Student: The surface this nanobody covers belongs to ribosomal silencing factor RsfS from Pseudomonadota. It combines the edge of a β-sheet, a helix with exposed aromatic rings, and nearby loops. These are the two chains at the start, each numbered sequentially from its first residue.
Target, RsfS: MTNLSQAQQSVASPPPSASDLQLAEAGKLHALVMQSLDDDQAQEVVSIPLAGKSNIADFMVIASGRSTRQVASMAQKLAERIKEAGGSARIEGLTNADWVLIDAGDVIVHLFRPEVRSFYNLERMWAFGDAPEAPNA
Starting nanobody: QVQLVESGGGLVRTGGSLRLSCAASGSISSLSIMKWYRQAPGLQREWIATILSERLIRYASSVEGRFTGSRENEETVYLYLNNLEPEDTAVYYCEVVGGRYGRRYWGQGTQVTVSS

Predicted starting complex, target first:
Amino acid sequence: MTNLSQAQQSVASPPPSASDLQLAEAGKLHALVMQSLDDDQAQEVVSIPLAGKSNIADFMVIASGRSTRQVASMAQKLAERIKEAGGSARIEGLTNADWVLIDAGDVIVHLFRPEVRSFYNLERMWAFGDAPEAPNA
Amino acid sequence: QVQLVESGGGLVRTGGSLRLSCAASGSISSLSIMKWYRQAPGLQREWIATILSERLIRYASSVEGRFTGSRENEETVYLYLNNLEPEDTAVYYCEVVGGRYGRRYWGQGTQVTVSS
């Protein structure tokens, strides 16, 4: 049996840096987002880490809902749960609720009706340096 | 259905600045992707910026640091062109991608001319 006093001494770590605390908080926010979408039965949930690709957020999460009502409900519940946990969230697109953006700072969430999701191809936007095809007039 | 009007172009000297605007009229969804492109004579159209929201904006590497996009609301975006060079001479176009079917709409463009 090992000496517990040596284990206690080896457990003392330097305090985390501000950057370490930001990453831990982003991980907690991301987990809350994924749990909220799972609780509300979101479909085809995709989580894309943005480290090394973009500095606007740590994660981009894309998911679908079965109806505009479900999309709107998932968005509002997500924002409420984030605020209850001490975070902030801004919602755009609730009027039509066929595509809703929830900007939670470190995590960006896009909720779609499935048919709308296929037309926007937002997964390509997160590919840093990847420009959408220019359409003809 | 949707009409886009670019404005703010003009003739400026090297080192000058301009503000371009793009206003959408007509029926679009409350959330849309607005983009800036430019096309110089004899060249292919070049993507400049993508503006999704007030905060979510991406730039082409050729203009990052000199051009700044902003979104005033769902229907209006700006492009601030700073430290202009003759190579920035082009027609600048706005595109919106929006609505239930992700339809693409283009404006007719606004001319930017940068003199030496």
What holds them together?

Tutor: Structures and outcomes here are all computed, not measured, so real binding could turn out differently. In the starting model, CDR1 and CDR2 of the binder cover the sheet. Leu31 packs against the target's Glu92, Trp99, Val100 and Leu101, while Ile33 and Leu52 also meet Trp99. Leu56 sits against the target's Ile56, Leu101 and Ile108. Arg55 forms a salt bridge with the target's Asp103, and its side chain hydrogen-bonds to the backbone of Ile56 and Gly105. CDR3 covers the helix: Val97 packs on Tyr120, the backbone of Gly99 hydrogen-bonds to Tyr120, Arg100 pairs with Glu115, and Tyr101 lies on Phe119.

Student: Take a variant with S32N in CDR1 and G98S in CDR3. How does it compare with the starting design?

Tutor: It ranks higher, so both substitutions enter the baseline. The contacts give little explanation. Residue 32 only grazes the target's Trp99 before and after, and residue 98 does the same with Tyr120. The binder shifts, Arg55 gains packing on the target's Gly105, and Leu56 loses its packing on Ile56 and Leu101. The two substitutions arrive together, so neither can claim the gain.

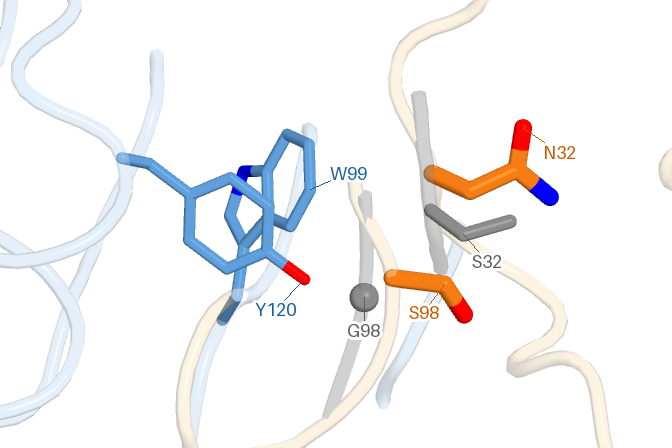
S32N and G98S near the target's Trp99 and Tyr120, with old side chains gray, new ones orange and target residues blue. These views use one predicted model apiece and draw its polar contacts as dashes; the text goes by what most predictions agree on, which may be fewer bonds.

Student: Next is R55S, in CDR2. What happens when serine replaces that arginine?

Tutor: This variant is predicted to destabilize the complex severely, and the baseline stays put. Arg55 has a salt bridge with the target's Asp103 and side-chain hydrogen bonds to the backbone of Ile56 and Gly105. With Ser55, the model finds no placement it can trust, so there are no new contacts to read. A likely reason is that serine is short and uncharged, and cannot replace the salt bridge.

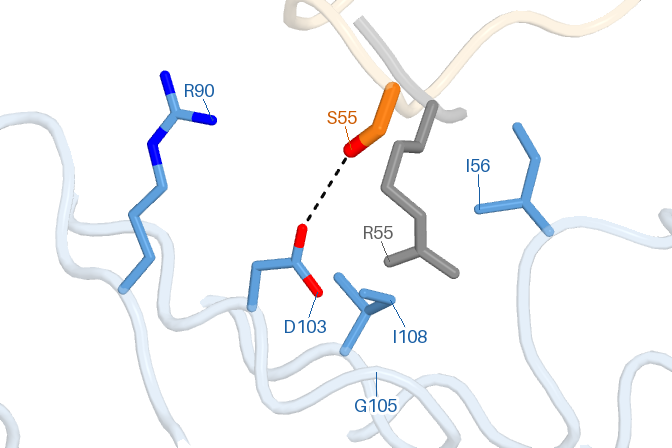
R55S beside the target's Ile56, Asp103 and Gly105.

Student: What about Y101M with G102L, neighbors in CDR3?

Tutor: The pair is expected to be a weaker binder, and the baseline is unchanged. Tyr101 packs on the target's Phe119, whereas Met101 holds no lasting contact. Leu102 does pack on Val116 and Phe119, where Gly102 only brushed the helix. The binder also shifts, and Val97 picks up Phe119 and a backbone hydrogen bond to Tyr120. Losing the aromatic ring at 101 may outweigh these gains, but the pair doesn't separate the two effects.

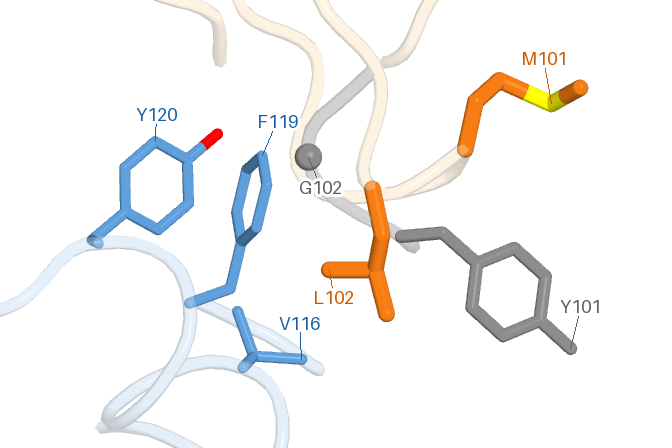
Y101M and G102L facing the target's Val116, Phe119 and Tyr120.

Student: Now L31G in CDR1 together with L56Y in CDR2?

Tutor: That combination is predicted to be very harmful, so it is not kept. In the baseline, Leu31 packs along the target's Glu92, Gly93, Trp99, Val100 and Leu101, and Leu56 packs on Ile108 and Trp126. The variant yields no dependable pose. Glycine has no side chain with which to cover that strand, which may be part of the trouble, though Tyr56 could contribute as well.

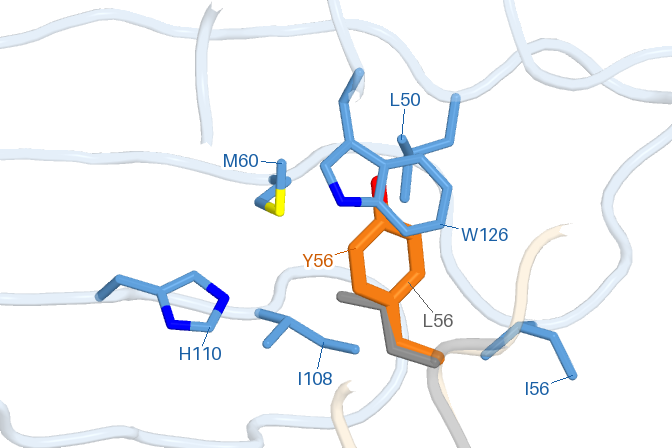
L56Y near the target's Ile56, Ile108 and Trp126, with the variant laid onto the earlier design's pose.

Student: V97I is a small substitution in CDR3. Does it matter?

Tutor: Yes, it is predicted to stabilize the complex, and Ile97 joins the baseline. Both side chains pack on the target's Tyr120, so the list of contacts is the same. Isoleucine is slightly larger and just as nonpolar, so it may cover that ring a little more fully.

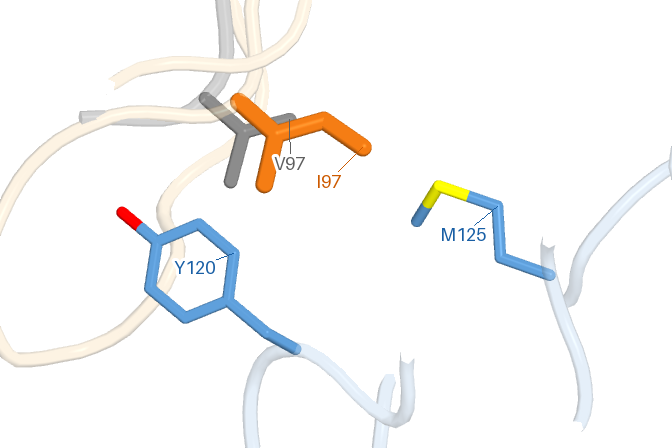
V97I beside the target's Tyr120 and Met125.

Student: Suppose R55K is combined with S98D. Lysine at least keeps the positive charge.

Tutor: Even so, the variant ranks far lower, and the baseline remains as it was. Arg55 supplies the salt bridge to the target's Asp103 and the hydrogen bonds to the Ile56 and Gly105 backbone, while Ser98 merely skims Tyr120. No trustworthy pose emerges for the pair. Positive charge alone may not be enough at 55, but Asp98 brings in a negative charge at the same time, so the cause stays open.

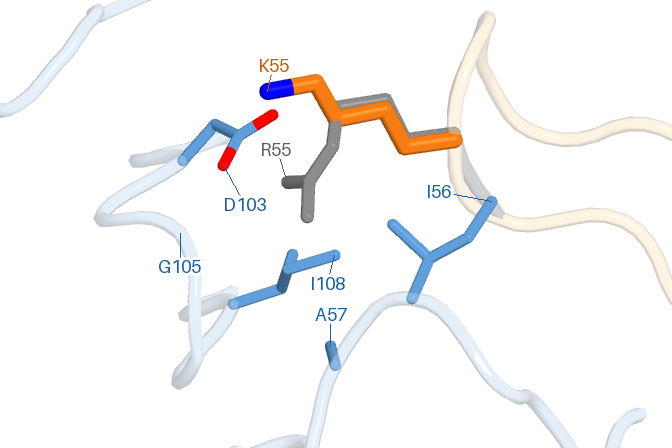
R55K near the target's Ile56, Asp103 and Gly105, with the variant laid onto the earlier design's pose.

Student: If isoleucine is the baseline residue at 97, how does I97Y do?

Tutor: It is expected to hurt badly, and Ile97 stays. Ile97 packs on the target's Tyr120; with tyrosine there, the model no longer settles on a reliable arrangement. This is a lone substitution, so the loss belongs to it. Tyrosine's bulk is a plausible reason, as its ring is much larger than the side chain it replaces.

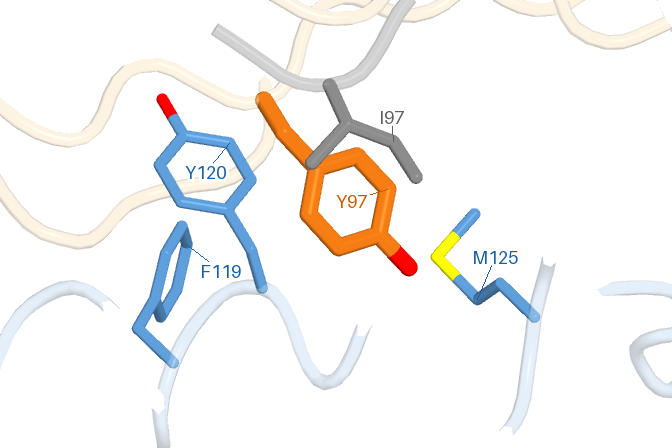
I97Y near the target's Phe119, Tyr120 and Met125.

Student: And R55G in CDR2 with G99P in CDR3?

Tutor: The pair is predicted to destabilize the complex by a wide margin, so the baseline holds. Arg55 loses its whole side chain, and with it the means to pair with the target's Asp103. At 99, a flexible glycine whose backbone hydrogen-bonds to the target's Tyr120 becomes a rigid proline. Either change might do damage, but with no confident model of the variant, their shares can't be told apart.

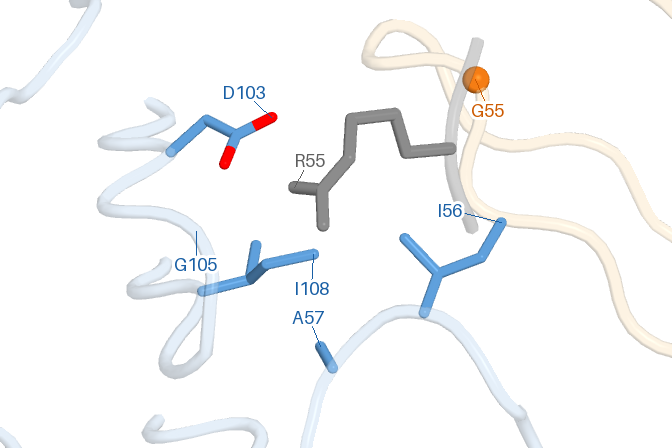
R55G near the target's Ile56, Asp103 and Gly105, with the variant laid onto the earlier design's pose.

Student: Try L31F with L56N, then. Phenylalanine is still greasy.

Tutor: The variant is nonetheless expected to be a much weaker binder, and it is set aside. Leu31 packs on the target's Glu92, Trp99, Val100 and Leu101; Leu56 packs on Ile108 and Trp126. The model gives no firm pose once both change. Polar asparagine is a poor match for the nonpolar surroundings of 56, which may contribute, but Phe31 could also be at fault.

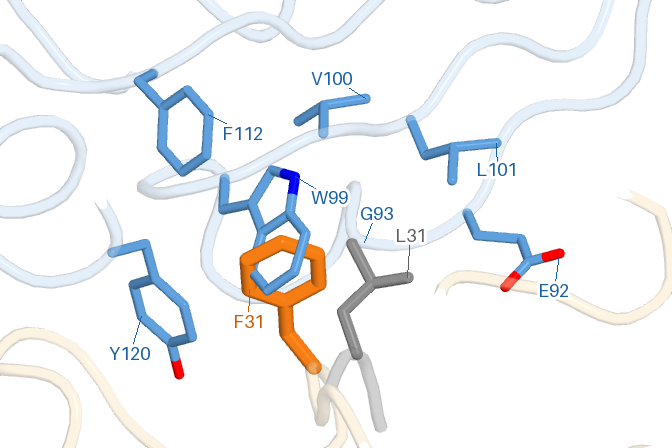
L31F along the target's Glu92, Trp99, Val100 and Leu101, with the variant laid onto the earlier design's pose.

Student: What do R58K in CDR2 and I97P in CDR3 do together?

Tutor: Together they are predicted to be harmless, ranking about level with the baseline, which is retained. Arg58 packs on the target's Trp126 and hydrogen-bonds to its backbone; Lys58 keeps only the packing. Pro97 still packs on Tyr120, adds Phe119, and gains a backbone hydrogen bond to Tyr120. As the binder shifts, Leu56 gains Ile56 and Leu101, but Arg100 loses a salt bridge with the target's Asp98. Gains and losses may roughly cancel.

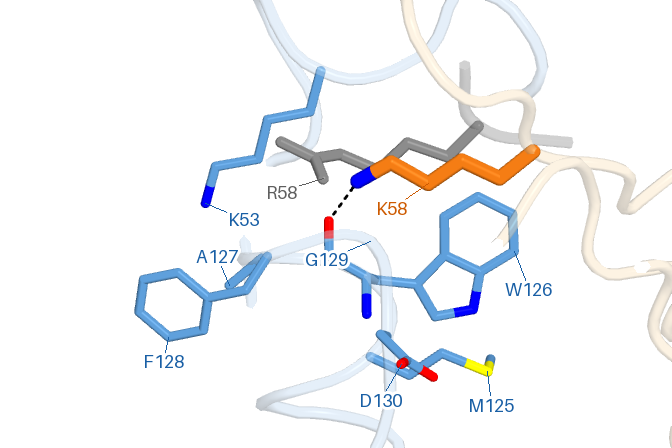
R58K near the target's Trp126 and Ala127.

Student: Now R58K appears with S53T instead, both in CDR2.

Tutor: This variant is expected to be a stronger binder, and both substitutions are carried forward. Lys58 packs on the target's Trp126 and hydrogen-bonds to the backbone of Trp126 and Ala127. Thr53 packs on Leu101, which Ser53 scarcely reached, perhaps helped by threonine's extra methyl group. Leu52 and Leu56 also gain Leu101, although Leu56 gives up Trp126 and Arg55 loses some packing. The credit is shared.

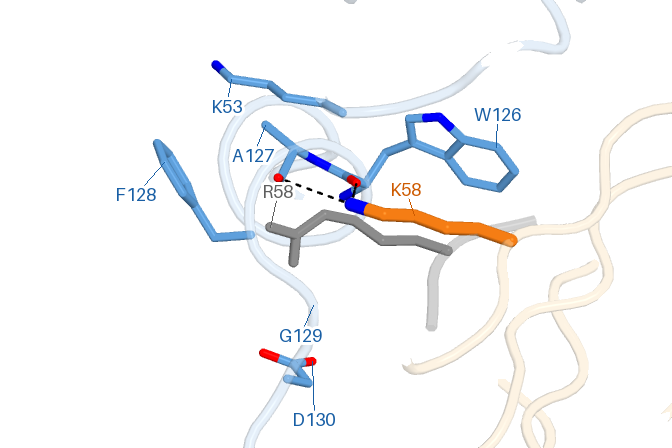
R58K near the target's Trp126, Ala127 and Gly129.

Student: How about R104K, near the end of CDR3?

Tutor: It makes no real difference: the variant ranks about even, and Arg104 stays in the baseline. Neither side chain keeps a steady contact with the target. Both are also positively charged, so a neutral result is unsurprising.

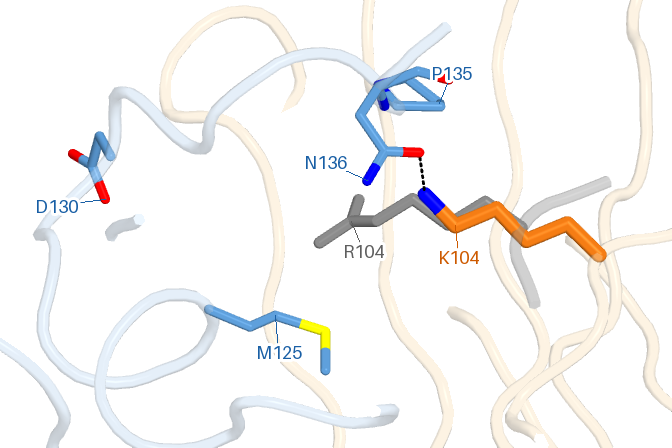
R104K in the region of the target's Met125, Asp130 and Pro135.

Student: Then S29Y with L31N, both in CDR1?

Tutor: The variant ranks lower, and the baseline doesn't change. Tyr29 packs on the target's Asn96 and hydrogen-bonds to Asp98, where Ser29 had only a glancing touch on Tyr120. Asn31 hydrogen-bonds to the backbone of Glu92 and Trp99, but no longer packs on Gly93, Val100 or Leu101. The binder shifts, and Leu52 loses Trp99 and Leu101. The new polar contacts may not repay the lost nonpolar packing, though the pair leaves the blame undivided.

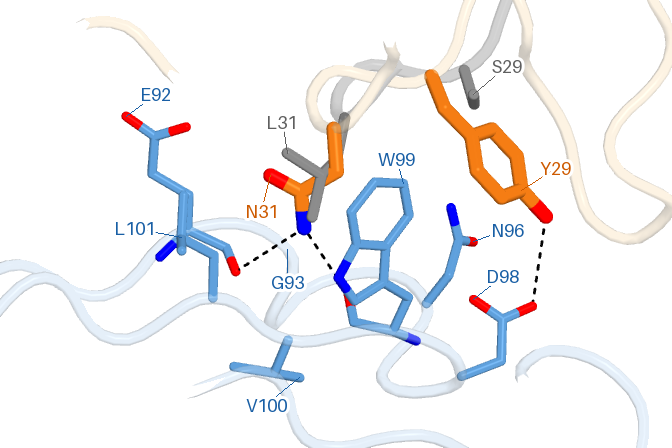
S29Y and L31N near the target's Glu92, Asn96, Asp98 and Trp99.

Student: Y101N changes the CDR3 tyrosine by itself. What then?

Tutor: It is predicted to be harmful, so Tyr101 remains. Tyr101 packs on the target's Phe119, while Asn101 barely reaches it. Asparagine is smaller, polar and not aromatic, which probably makes it a poor partner for a phenylalanine ring. Here the loss does belong to position 101.

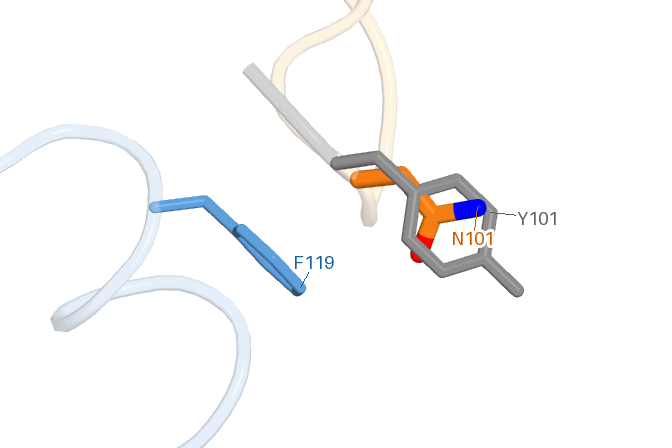
Y101N facing the target's Phe119.

Student: And G102L on its own, with Tyr101 in place?

Tutor: This substitution is predicted to destabilize the complex strongly, and Gly102 stays. That happens even though Leu102 packs on the target's Val116 and Phe119, and Ile97 gains Phe119. Meanwhile Arg100 loses its salt bridge with Glu115, and Leu31 and Leu52 both lose Leu101. The larger side chain may cost more elsewhere than it earns locally.

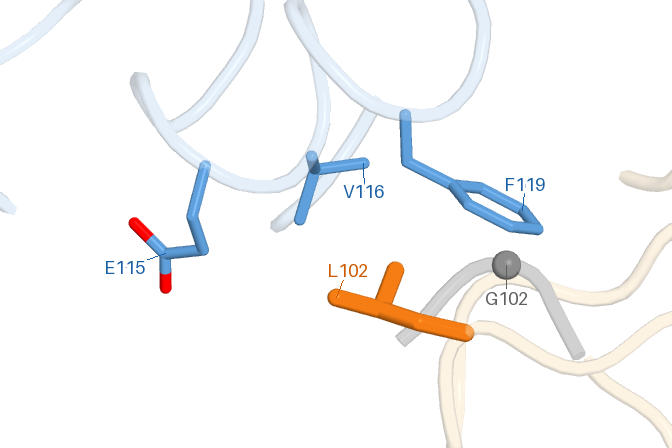
G102L near the target's Glu115, Val116 and Phe119, with the old binder laid onto the new pose.

Student: Which design finishes as the best?

Tutor: The baseline carrying S32N, S53T, R58K, V97I and G98S, which ranks far higher than the starting design.
Final nanobody: QVQLVESGGGLVRTGGSLRLSCAASGSISSLNIMKWYRQAPGLQREWIATILTERLIKYASSVEGRFTGSRENEETVYLYLNNLEPEDTAVYYCEVISGRYGRRYWGQGTQVTVSS

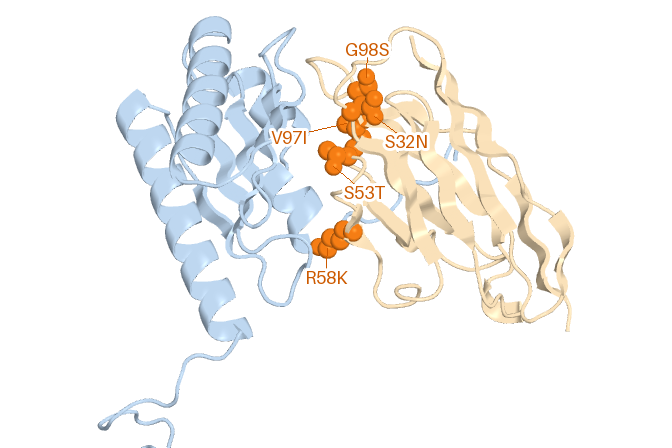
The whole final complex, target pale blue and binder pale orange, with the side chains that differ from the start as orange spheres.

Student: So what does this target want from a binder?

Tutor: Over the sheet, the predictions favor nonpolar side chains. Leu31, Ile33, Leu52 and Leu56 cover a patch that includes the target's Trp99, Leu101 and Ile108. Every replacement at 31 or 56 ranks lower, but always alongside another substitution, so that advice is reasonable rather than proven.

Beside that patch, keep Arg55 for the target's Asp103 and the Ile56 and Gly105 backbone. Serine alone is very damaging there; lysine and glycine also fail, but in company. At 58, a long, positively charged residue suits the Trp126 region, and Lys58 does well alongside Thr53.

Against the helix, 97 favors a compact nonpolar residue: isoleucine beats valine, and tyrosine is far too much. Proline is tolerated, at least alongside Lys58. Position 101 favors tyrosine on Phe119, and Arg100 can pair with Glu115. Leave Gly102 small, and be wary of replacing Gly99, though proline there is only tested together with the loss of Arg55.

The broader lesson is to avoid judging a substitution by its new contacts alone. Leu102 gains packing and still ranks far lower, so check what the rest of the interface gives up.